Engineer: The chemical problem here is a mixed surface. The target, a heme-binding protein from Acetobacteraceae, presents a helix with greasy Ile6 and broad, aromatic Trp10, but also acidic Glu14. Beside it runs a strand, Leu36 to Cys41, whose backbone can pair with another strand, and charged Arg35 sits at its end. A binder has to cover the oily part without stranding the polar groups. These are the two chains.

Target sequence: MNGQMISYLWGFLENLLKEHQASSCLEILDSVGQRLLFLTCGDILPVSLSLSGRKAYTSYVFRMPSDSVIAGLSNFGHVSLLDAPYCFLPGGDIYQPGSSSPPSLFIGLSTNRPDKDKVFVKDLVSGLADVSSDSTKGSSRNDK

Starting binder, a 73-residue minibinder: MRSRFDLYTTFRDGQARIRAVQTTVDDDGEATTWRLEFENVPEEQADEIEAALRDIADRNGIEINRETRRDPA

Modelled complex:
């Protein structure tokens, strides 16, 4: 994680608070599932402190967005996983540097607007990809 | 208006933990609280992370108060 990513994440959470009135709790795990960053903005609900980590961990273990896991498990009847250290609500996601690269970050976002956590985390990950592409090449959006 | 980062950096076994708590108050008296925690940071990357936090603080007119500690091995 570099300085451009840190500045992006800070600005993203500030925008959630100011433009969407969404206090947020963000957790990011590295490629081996260790906490790398924990960031909060605004007056957060105590439950969000727990959920952000569980969402990130769920995405790490299952290698998919946290809200995508339940459909697969319910189809096989594997309900025994529902009480583990997971959270299957929207807000967990993965970041990979390229389409053929393995995921390098696992993200858990929990806000006081839980109905928007899916859109928020998708936007967050999309912006991480844009910031990362600048470090490997010039502006990918500017052509000749 | 008073805005300040209180940064606490701890080094142990070649890794850093960087913690910050900040409250900013705008001209209307509205307060925002931030909490930040980096963990499992390789020691050689701690300076880059603190530089990024300084850039954020400078852009927002925030003063940094820094405290660094090295735990015994």
């Amino acid at each position: 994680m570099n300085g451009q990513m840190i500045s992006y994440l800070w600005g993203f959470l500030e925008n959630l608070l100011k433009e969407h009135q969404a206090s947020s709790c963000l957790e990011i795990l590295d490629s081996v599932g260790q906490r790398l960053l924990f960031l909060t903005c605004g007056d957060i609900l105590p439950v969000s402190l727990s959920l952000s980590g569980r969402k990130a961990y769920t995405s790490y273990v299952f290698r998919m967005p946290s809200d995508s896991v339940i459909a697969g498990l319910s189809n096989f009847g594997h309900v025994s996983l529902l009480d583990a250290p997971y959270c299957f609500l929207p807000g967990g996601d993965i970041y990979q540097p390229g389409s053929s690269s393995p995921p390098s970050l696992f993200i858990g976002l929990s806000t006081n607007r839980p109905d928007k956590d899916k859109v928020f985390v998708k936007d967050l990950v999309s912006g991480l990809a844009d910031v990362s592409s600048d470090s490997t090449k010039g502006s990918s959006r500017n052509d000749k | 208006m008073r805005s300040r980062f209180d940064l606490y950096t701890t080094f142990r076994d070649g890794q850093a933990r960087i913690r910050a708590v900040q409250t900013t108050v705008d001209d209307d008296g509205e307060a925002t609280t931030w909490r930040l925690e980096f963990e499992n940071v390789p020691e050689e990357q701690a300076d880059e992370i603190e530089a990024a936090l300084r850039d954020i603080a400078d852009r927002n007119g925030i003063e940094i108060n820094r405290e660094t500690r090295r735990d015994p091995a």

Analyst: Everything said here about structure or binding is inferred by computation; none of it has been observed in an experiment. In the starting model, the binder's strand 3 pairs with the target strand, from Thr33 to Glu39. Its Phe5, Trp34 and Leu36 cover the target's Trp10, while helix 1 lies over Gly3, Ile6 and Ser7 through Ile49, Ala52 and Ile56.

Engineer: Start in the middle of that strand, with Leu36 to Ala. The leucine rests against the target's Trp10 and Leu39. What happens when most of that side chain is removed?

Analyst: The mutation is computed to be favorable, so Ala36 enters the running best. The alanine itself only grazes Trp10 and the neighboring strand, and Trp34 and Arg35 each give up a contact nearby. In return, the binder's Gln22 now lies against Trp10. The smaller side chain may leave room for that, though this is an inference.

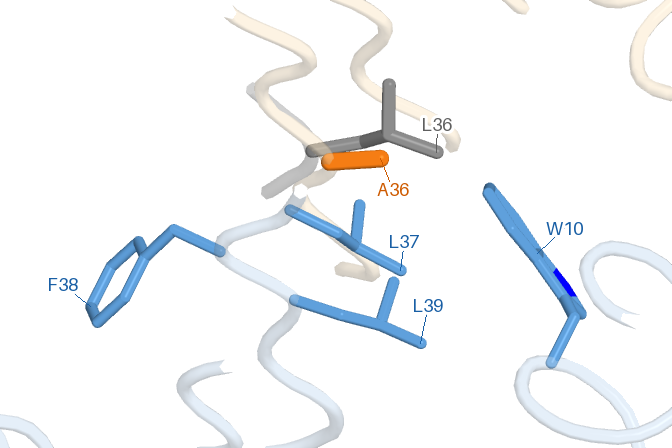
Close-up of Leu36 to Ala, with the old side chain in gray, the new one in orange and the target's Trp10, Leu37, Phe38 and Leu39 in blue. Throughout, dashed lines are the polar contacts of just the one model drawn; some don't hold up in repeat predictions, and the text doesn't count them.

Engineer: Next, helix 1. Glu48 has only light contact with the target's Asn2 and Gly3. The mutation is Glu48 to Phe, which swaps a charge for an aromatic ring.

Analyst: It is predicted to destabilize the complex, and Glu48 stays. The phenylalanine makes only slight contact with Gly3 and none with Asn2. A likely reason is that a greasy ring finds little to cover at this spot, where the glutamate could at least remain comfortable in water.

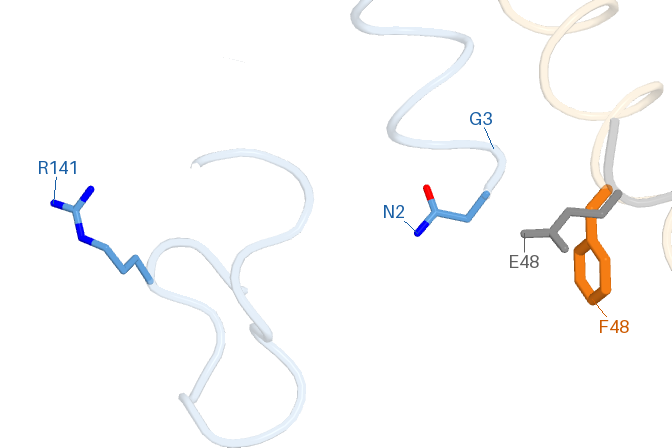
Close-up of Glu48 to Phe, with the target's Asn2, Gly3 and Arg141.

Engineer: Further along the same helix, Ile56 sits against the target's Trp10. Ile56 to Leu keeps the size and the oiliness and changes only the branching. Is that a small matter?

Analyst: Not in the model: the mutation is predicted to be strongly deleterious, and Ile56 is kept. With leucine there, the prediction no longer settles on a dependable arrangement of the two chains, so there are no new contacts to interpret. Since size and polarity barely change, the shape of the side chain is the remaining suspect, but that is only an inference.

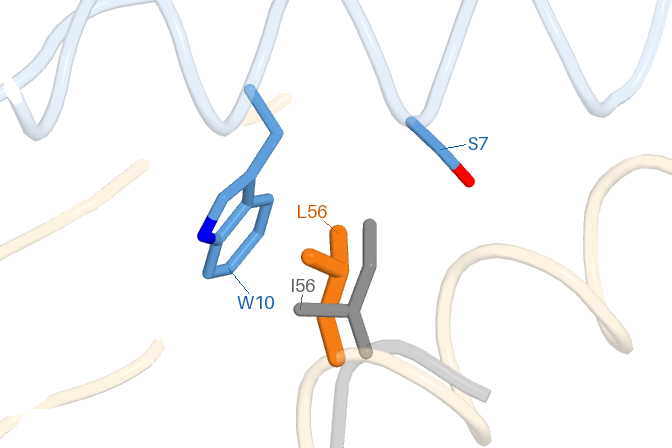
Close-up of Ile56 to Leu, with the target's Ser7 and Trp10.

Engineer: Now the loop after strand 3. Asn40 lies against the target's Gln34, and its side chain hydrogen-bonds to the backbone of the target's Arg35. The mutation is Asn40 to Tyr.

Analyst: The tyrosine is computed to be unfavorable, and the running best does not change. It still covers Gln34, but the hydrogen bond to Arg35's backbone is gone, and the binder's Glu39 loses its packing against Arg35's side chain. The lost polar contacts probably outweigh whatever the larger ring offers.

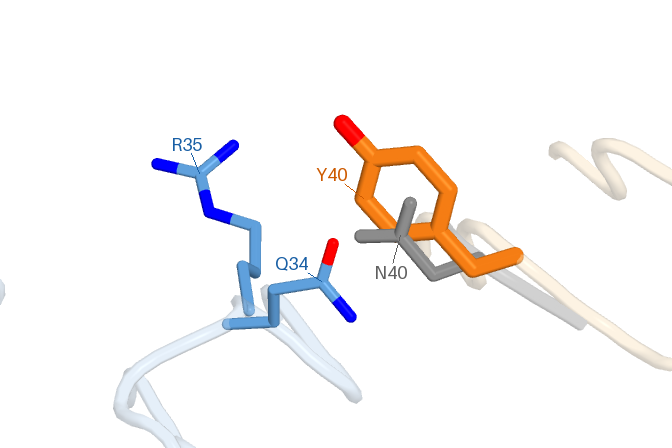
Close-up of Asn40 to Tyr, with the target's Gln34 and Arg35.

Engineer: Gln22, on strand 2, came into contact with the target's Trp10 once Ala36 was in place. Gln22 to Glu is nearly the same shape, but it brings a negative charge.

Analyst: That charge appears costly. The complex is predicted to be destabilized by a wide margin, so Gln22 remains. The glutamate keeps no lasting contact with the target. A plausible reading is that a neutral amide can lie against the face of a tryptophan, whereas a carboxylate would rather stay in water.

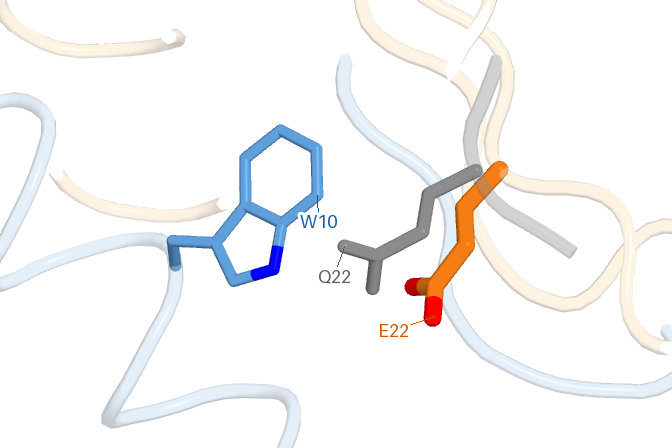
Close-up of Gln22 to Glu, with the target's Trp10.

Engineer: Then a charge that already has a partner. Glu39 forms a salt bridge with the target's Arg35, packs along it, and pairs backbone to backbone with the target's Leu36. The mutation is Glu39 to Leu.

Analyst: This one is predicted to be deleterious, and Glu39 is retained. Leucine preserves both the packing on Arg35 and the backbone pairing with Leu36. What disappears is the salt bridge, which makes the unpaired arginine the likeliest cause.

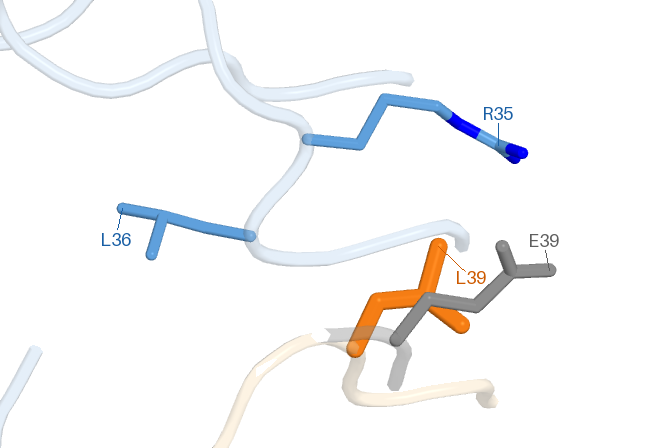
Close-up of Glu39 to Leu, with the target's Arg35 and Leu36.

Engineer: Back to Glu48, which grazes Asn2 and Gly3. Phenylalanine found little to hold there. Glu48 to Trp offers a larger surface, so might it reach further?

Analyst: It does reach further, yet the mutation is computed to be highly unfavorable, and the glutamate stays. The tryptophan spreads over the target's Met1, Asn2, Gly3 and Ile6. Meanwhile, the salt bridge between the binder's Glu39 and the target's Arg35 is lost. That loss may be part of the cost, but the contacts do not fully explain so large a drop. More contact is evidently not the same as a better predicted complex.

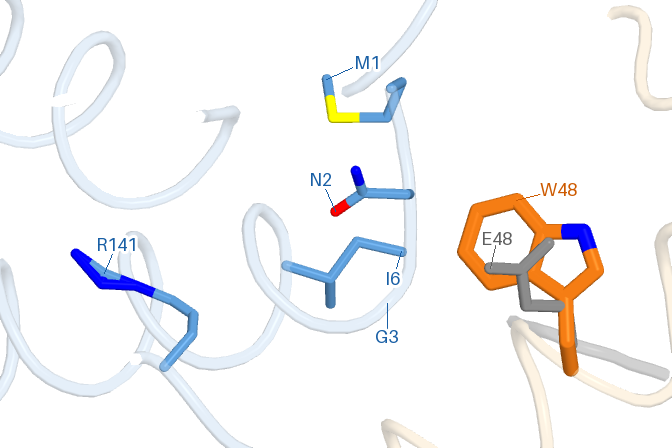
Close-up of Glu48 to Trp, with the target's Met1, Asn2, Gly3, Ile6 and Arg141.

Engineer: Ile56 again, still resting on Trp10. Leucine failed to replace it in the model. The mutation now is Ile56 to Phe, a ring facing a ring.

Analyst: The aromatic version is no rescue: it is predicted to destabilize the complex severely, and Ile56 is kept once more. Here too the model finds no reliable placement for the pair. Leucine matches isoleucine in size and phenylalanine exceeds it, so bulk alone cannot account for both results. The inference that covers both is that this spot suits isoleucine's compact, branched shape.

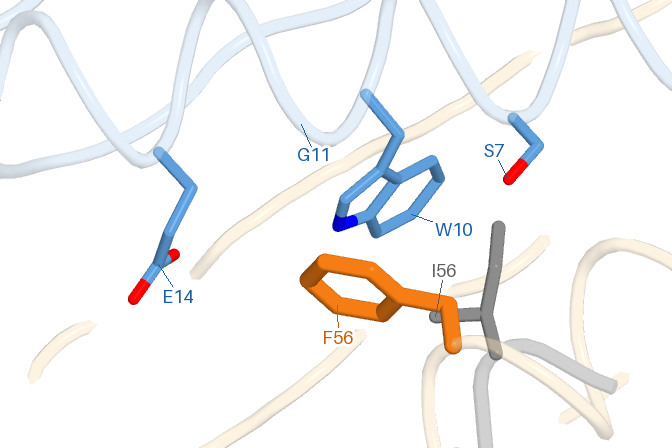
Close-up of Ile56 to Phe, with the target's Ser7, Trp10, Gly11 and Glu14.

Engineer: On strand 3, Arg35 of the binder now touches the target only through backbone pairing with Thr40. Arg35 to Asp reverses the charge and shortens the side chain.

Analyst: The mutation is predicted to be beneficial, and Asp35 joins Ala36 in the running best. The backbone pairing with Thr40 is unchanged, and the aspartate's side chain adds no listed contact. The contacts therefore don't show where the gain comes from; either the new charge or the shorter length could be responsible.

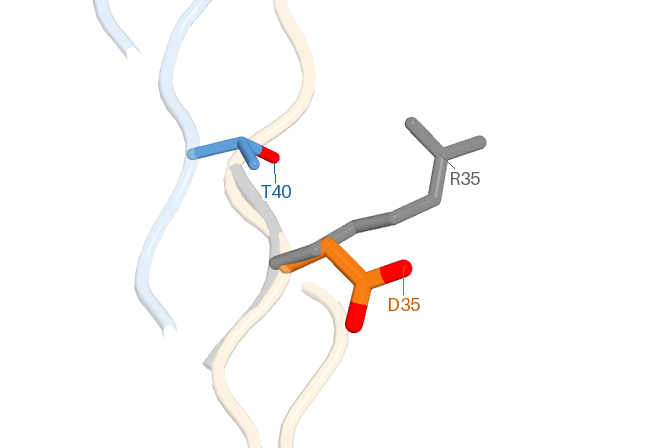
Close-up of Arg35 to Asp, with the target's Thr40.

Engineer: Other residues at that position could help separate the two. Asp35 has only its backbone pairing with Thr40. The mutation is Asp35 to Tyr.

Analyst: Tyrosine is computed to be strongly unfavorable, so the aspartate stays. The ring does gain packing on the target's Phe38, and the pairing with Thr40 holds. Elsewhere, Trp34 picks up Leu13, and the target's Arg35 exchanges its salt bridge with Glu39 for one with Glu37. But Gln22 leaves Trp10. The bulky ring probably disturbs its neighbors more than it helps.

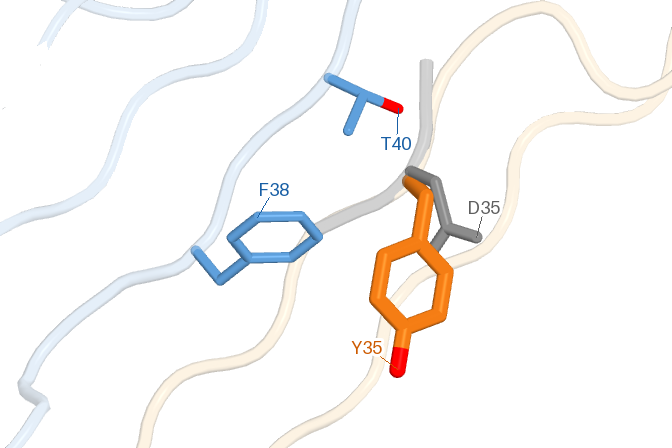
Close-up of Asp35 to Tyr, with the target's Phe38 and Thr40.

Engineer: Phe38, further along the strand, covers the target's Ile6 and Leu37. The mutation is Phe38 to Gln, which puts a polar group on an oily patch.

Analyst: It is predicted to be markedly deleterious, and Phe38 is retained. The modelled complex loses any dependable arrangement. The simplest inference is that the amide cannot replace the greasy surface that Ile6 and Leu37 had been covered by.

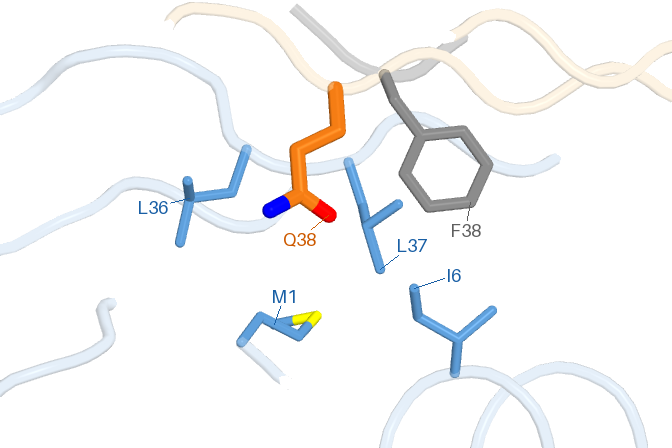
Close-up of Phe38 to Gln, with the target's Met1, Ile6, Leu36 and Leu37.

Engineer: A gentler test at the same place is Phe38 to Tyr. It keeps the ring that covers Ile6 and Leu37 and adds one hydroxyl.

Analyst: Even so, the complex is predicted to be destabilized, though less than with glutamine, and phenylalanine stays. The tyrosine still covers Ile6 and Leu37. The binder's Ala20, Ala36 and Leu53 even gain contacts, with Trp10, Leu39 and Ile6 respectively. The added polarity in an oily setting is the probable cost, which would fit the glutamine result as well.

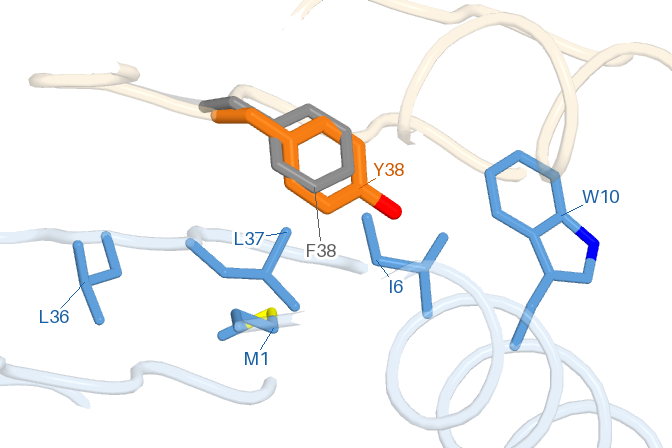
Close-up of Phe38 to Tyr, with the target's Met1, Ile6, Trp10, Leu36 and Leu37.

Engineer: Phe5, on strand 1, is another of the residues lying against the target's Trp10. Phe5 to Val keeps it oily but takes away the ring and much of the size.

Analyst: The result is computed to be very unfavorable, and Phe5 remains. With valine, the prediction no longer commits to a pose. Valine is probably too small to cover Trp10 as the aromatic ring does.

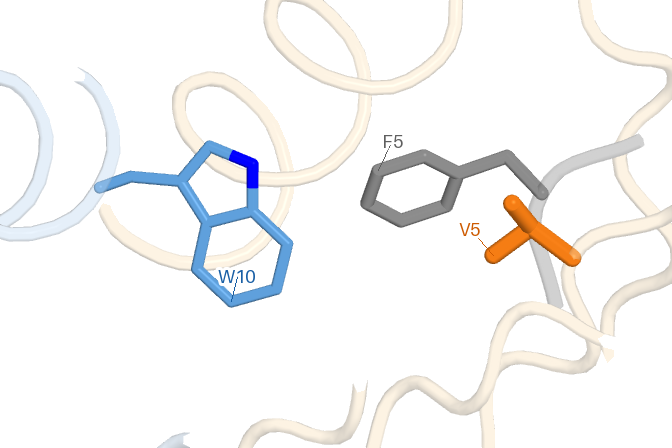
Close-up of Phe5 to Val, with the target's Trp10.

Engineer: Return to Asp35 and its backbone pairing with Thr40. Asp35 to Glu holds the charge constant and lengthens the side chain, so it bears directly on the open question.

Analyst: It does. The mutation is predicted to be strongly deleterious, and aspartate is kept. The pairing with Thr40 survives and no other contact change is listed, so the contacts themselves are silent. But because glutamate carries the same charge, negative charge alone cannot be what makes aspartate suitable. The shorter side chain looks more important.

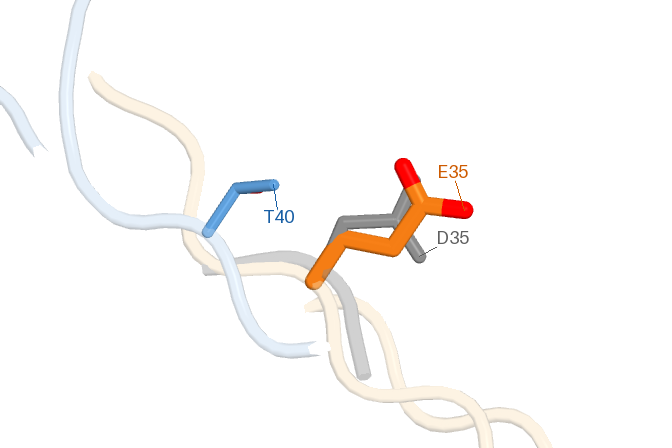
Close-up of Asp35 to Glu, with the target's Thr40.

Engineer: One more at that position: Asp35 to Phe. It has a ring like tyrosine's but no hydroxyl, and it too starts from a residue that holds Thr40 only by its backbone.

Analyst: Phenylalanine is predicted to destabilize the complex heavily, and Asp35 stays. The ring packs on the target's Phe38, a second backbone hydrogen bond to Thr40 appears, and Trp34 gains Leu13 and Leu39. Gln22, however, again loses Trp10, just as with tyrosine. Bulk at this position is the likely fault, whether or not it carries a hydroxyl.

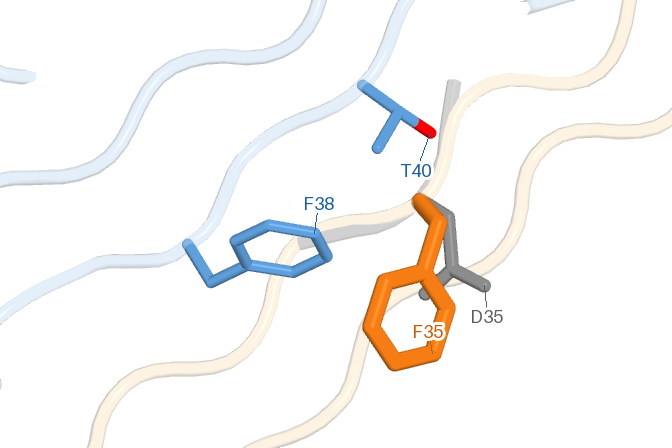
Close-up of Asp35 to Phe, with the target's Phe38 and Thr40.

Engineer: Trp34 is the largest side chain on the strand, touching the target's Trp10, Glu14 and Cys41. The mutation is Trp34 to Ile, a substantial cut in surface.

Analyst: In the model, the smaller residue is the better one: the mutation is computed to be favorable, and Ile34 enters the running best. Isoleucine still reaches Trp10, Glu14 and Cys41. In addition, Ala20 comes to rest on Trp10, and the binder's Arg59 forms a hydrogen bond with the target's Ser7. A slimmer side chain may let the surroundings close in, though that remains an inference.

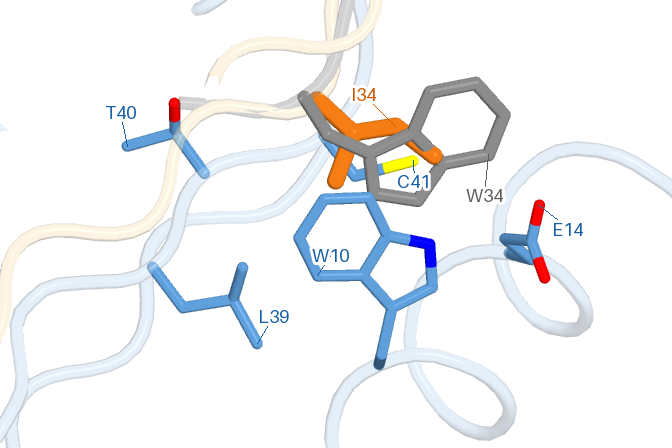
Close-up of Trp34 to Ile, with the target's Trp10, Glu14, Leu39, Thr40 and Cys41.

Engineer: Gln45, on helix 1, has no lasting contact with the target. Gln45 to Arg adds length and a positive charge. Can it find something to hold?

Analyst: It finds a partner, but the mutation is predicted to be about neutral, and the running best keeps Gln45. The arginine's side chain hydrogen-bonds to the backbone of the target's Met1. A single polar contact of this kind, probably still exposed to water, may add little overall.

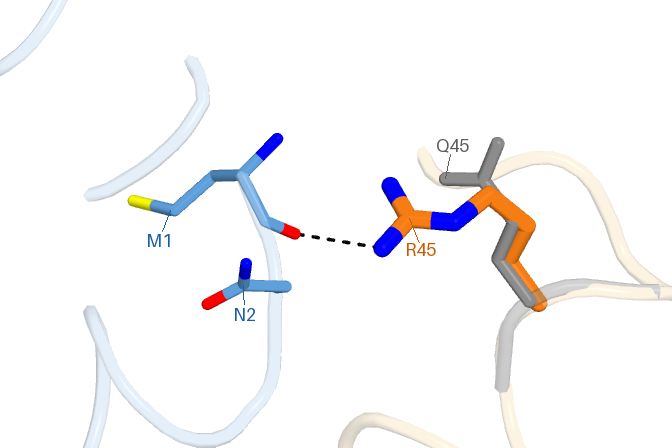
Close-up of Gln45 to Arg, with the target's Met1 and Asn2.

Engineer: And Thr33, at the start of the strand pairing, where its backbone bonds with that of the target's Gly42? The mutation is Thr33 to Asp.

Analyst: Little changes: the complex is computed to be neither stabilized nor destabilized to any real degree, and Thr33 stays. The backbone pairing with Gly42 is intact. Since neither side chain makes a listed contact, the identity of this residue probably matters little.

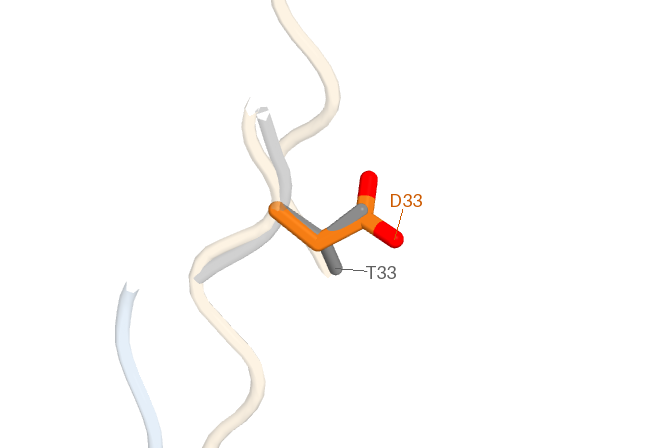
Close-up of Thr33 to Asp, where no target residue is close enough to be drawn.

Engineer: No mutations are left to discuss. Which design stands as the best overall?

Analyst: The one carrying Trp34 to Ile, Arg35 to Asp and Leu36 to Ala. It is predicted to be far better than the starting binder, with a confidently modelled interface.

Final design: MRSRFDLYTTFRDGQARIRAVQTTVDDDGEATTIDAEFENVPEEQADEIEAALRDIADRNGIEINRETRRDPA

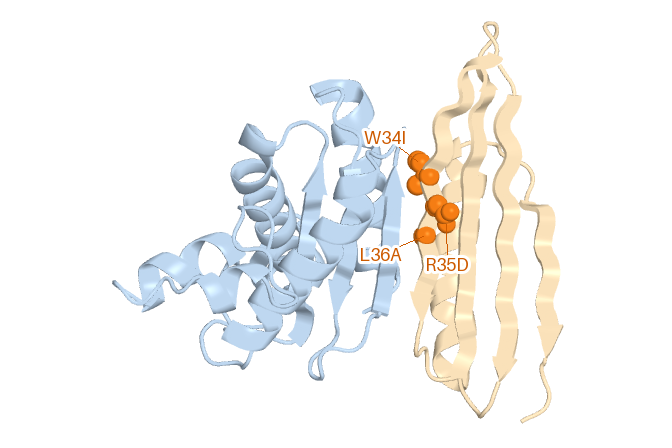
The whole final complex, with the target in pale blue, the binder in pale orange and the side chains that differ from the start as orange spheres.

Engineer: What, then, does this target want from a binder?

Analyst: Above all, the predictions favor covering Trp10 with well-fitted, uncharged side chains: Phe5, Gln22 and Ile56. Valine at 5, glutamate at 22, and leucine or phenylalanine at 56 are each predicted to be far worse. Phe38 should stay a plain aromatic over Ile6 and Leu37, since both tyrosine and glutamine cost it.

Along the central strand, slim residues are favored while the backbone does the pairing. Ile34 is preferred to tryptophan and Ala36 to leucine. At 35, aspartate is preferred to arginine, glutamate, tyrosine and phenylalanine, which points to shortness more than charge.

At the polar edge, Glu39 answers the target's Arg35 and Asn40 bonds to its backbone; leucine and tyrosine, respectively, are poorer there. Glu48 is best left alone: in the final model it contacts Asn2 and bonds to Gly3's backbone, and both large aromatics tried there are unfavorable. Positions 33 and 45 seem tolerant of the changes tried.

What to avoid is bulk added for its own sake. Several mutations gain contacts and are still predicted to weaken the complex, so fit matters more than the amount of surface touched.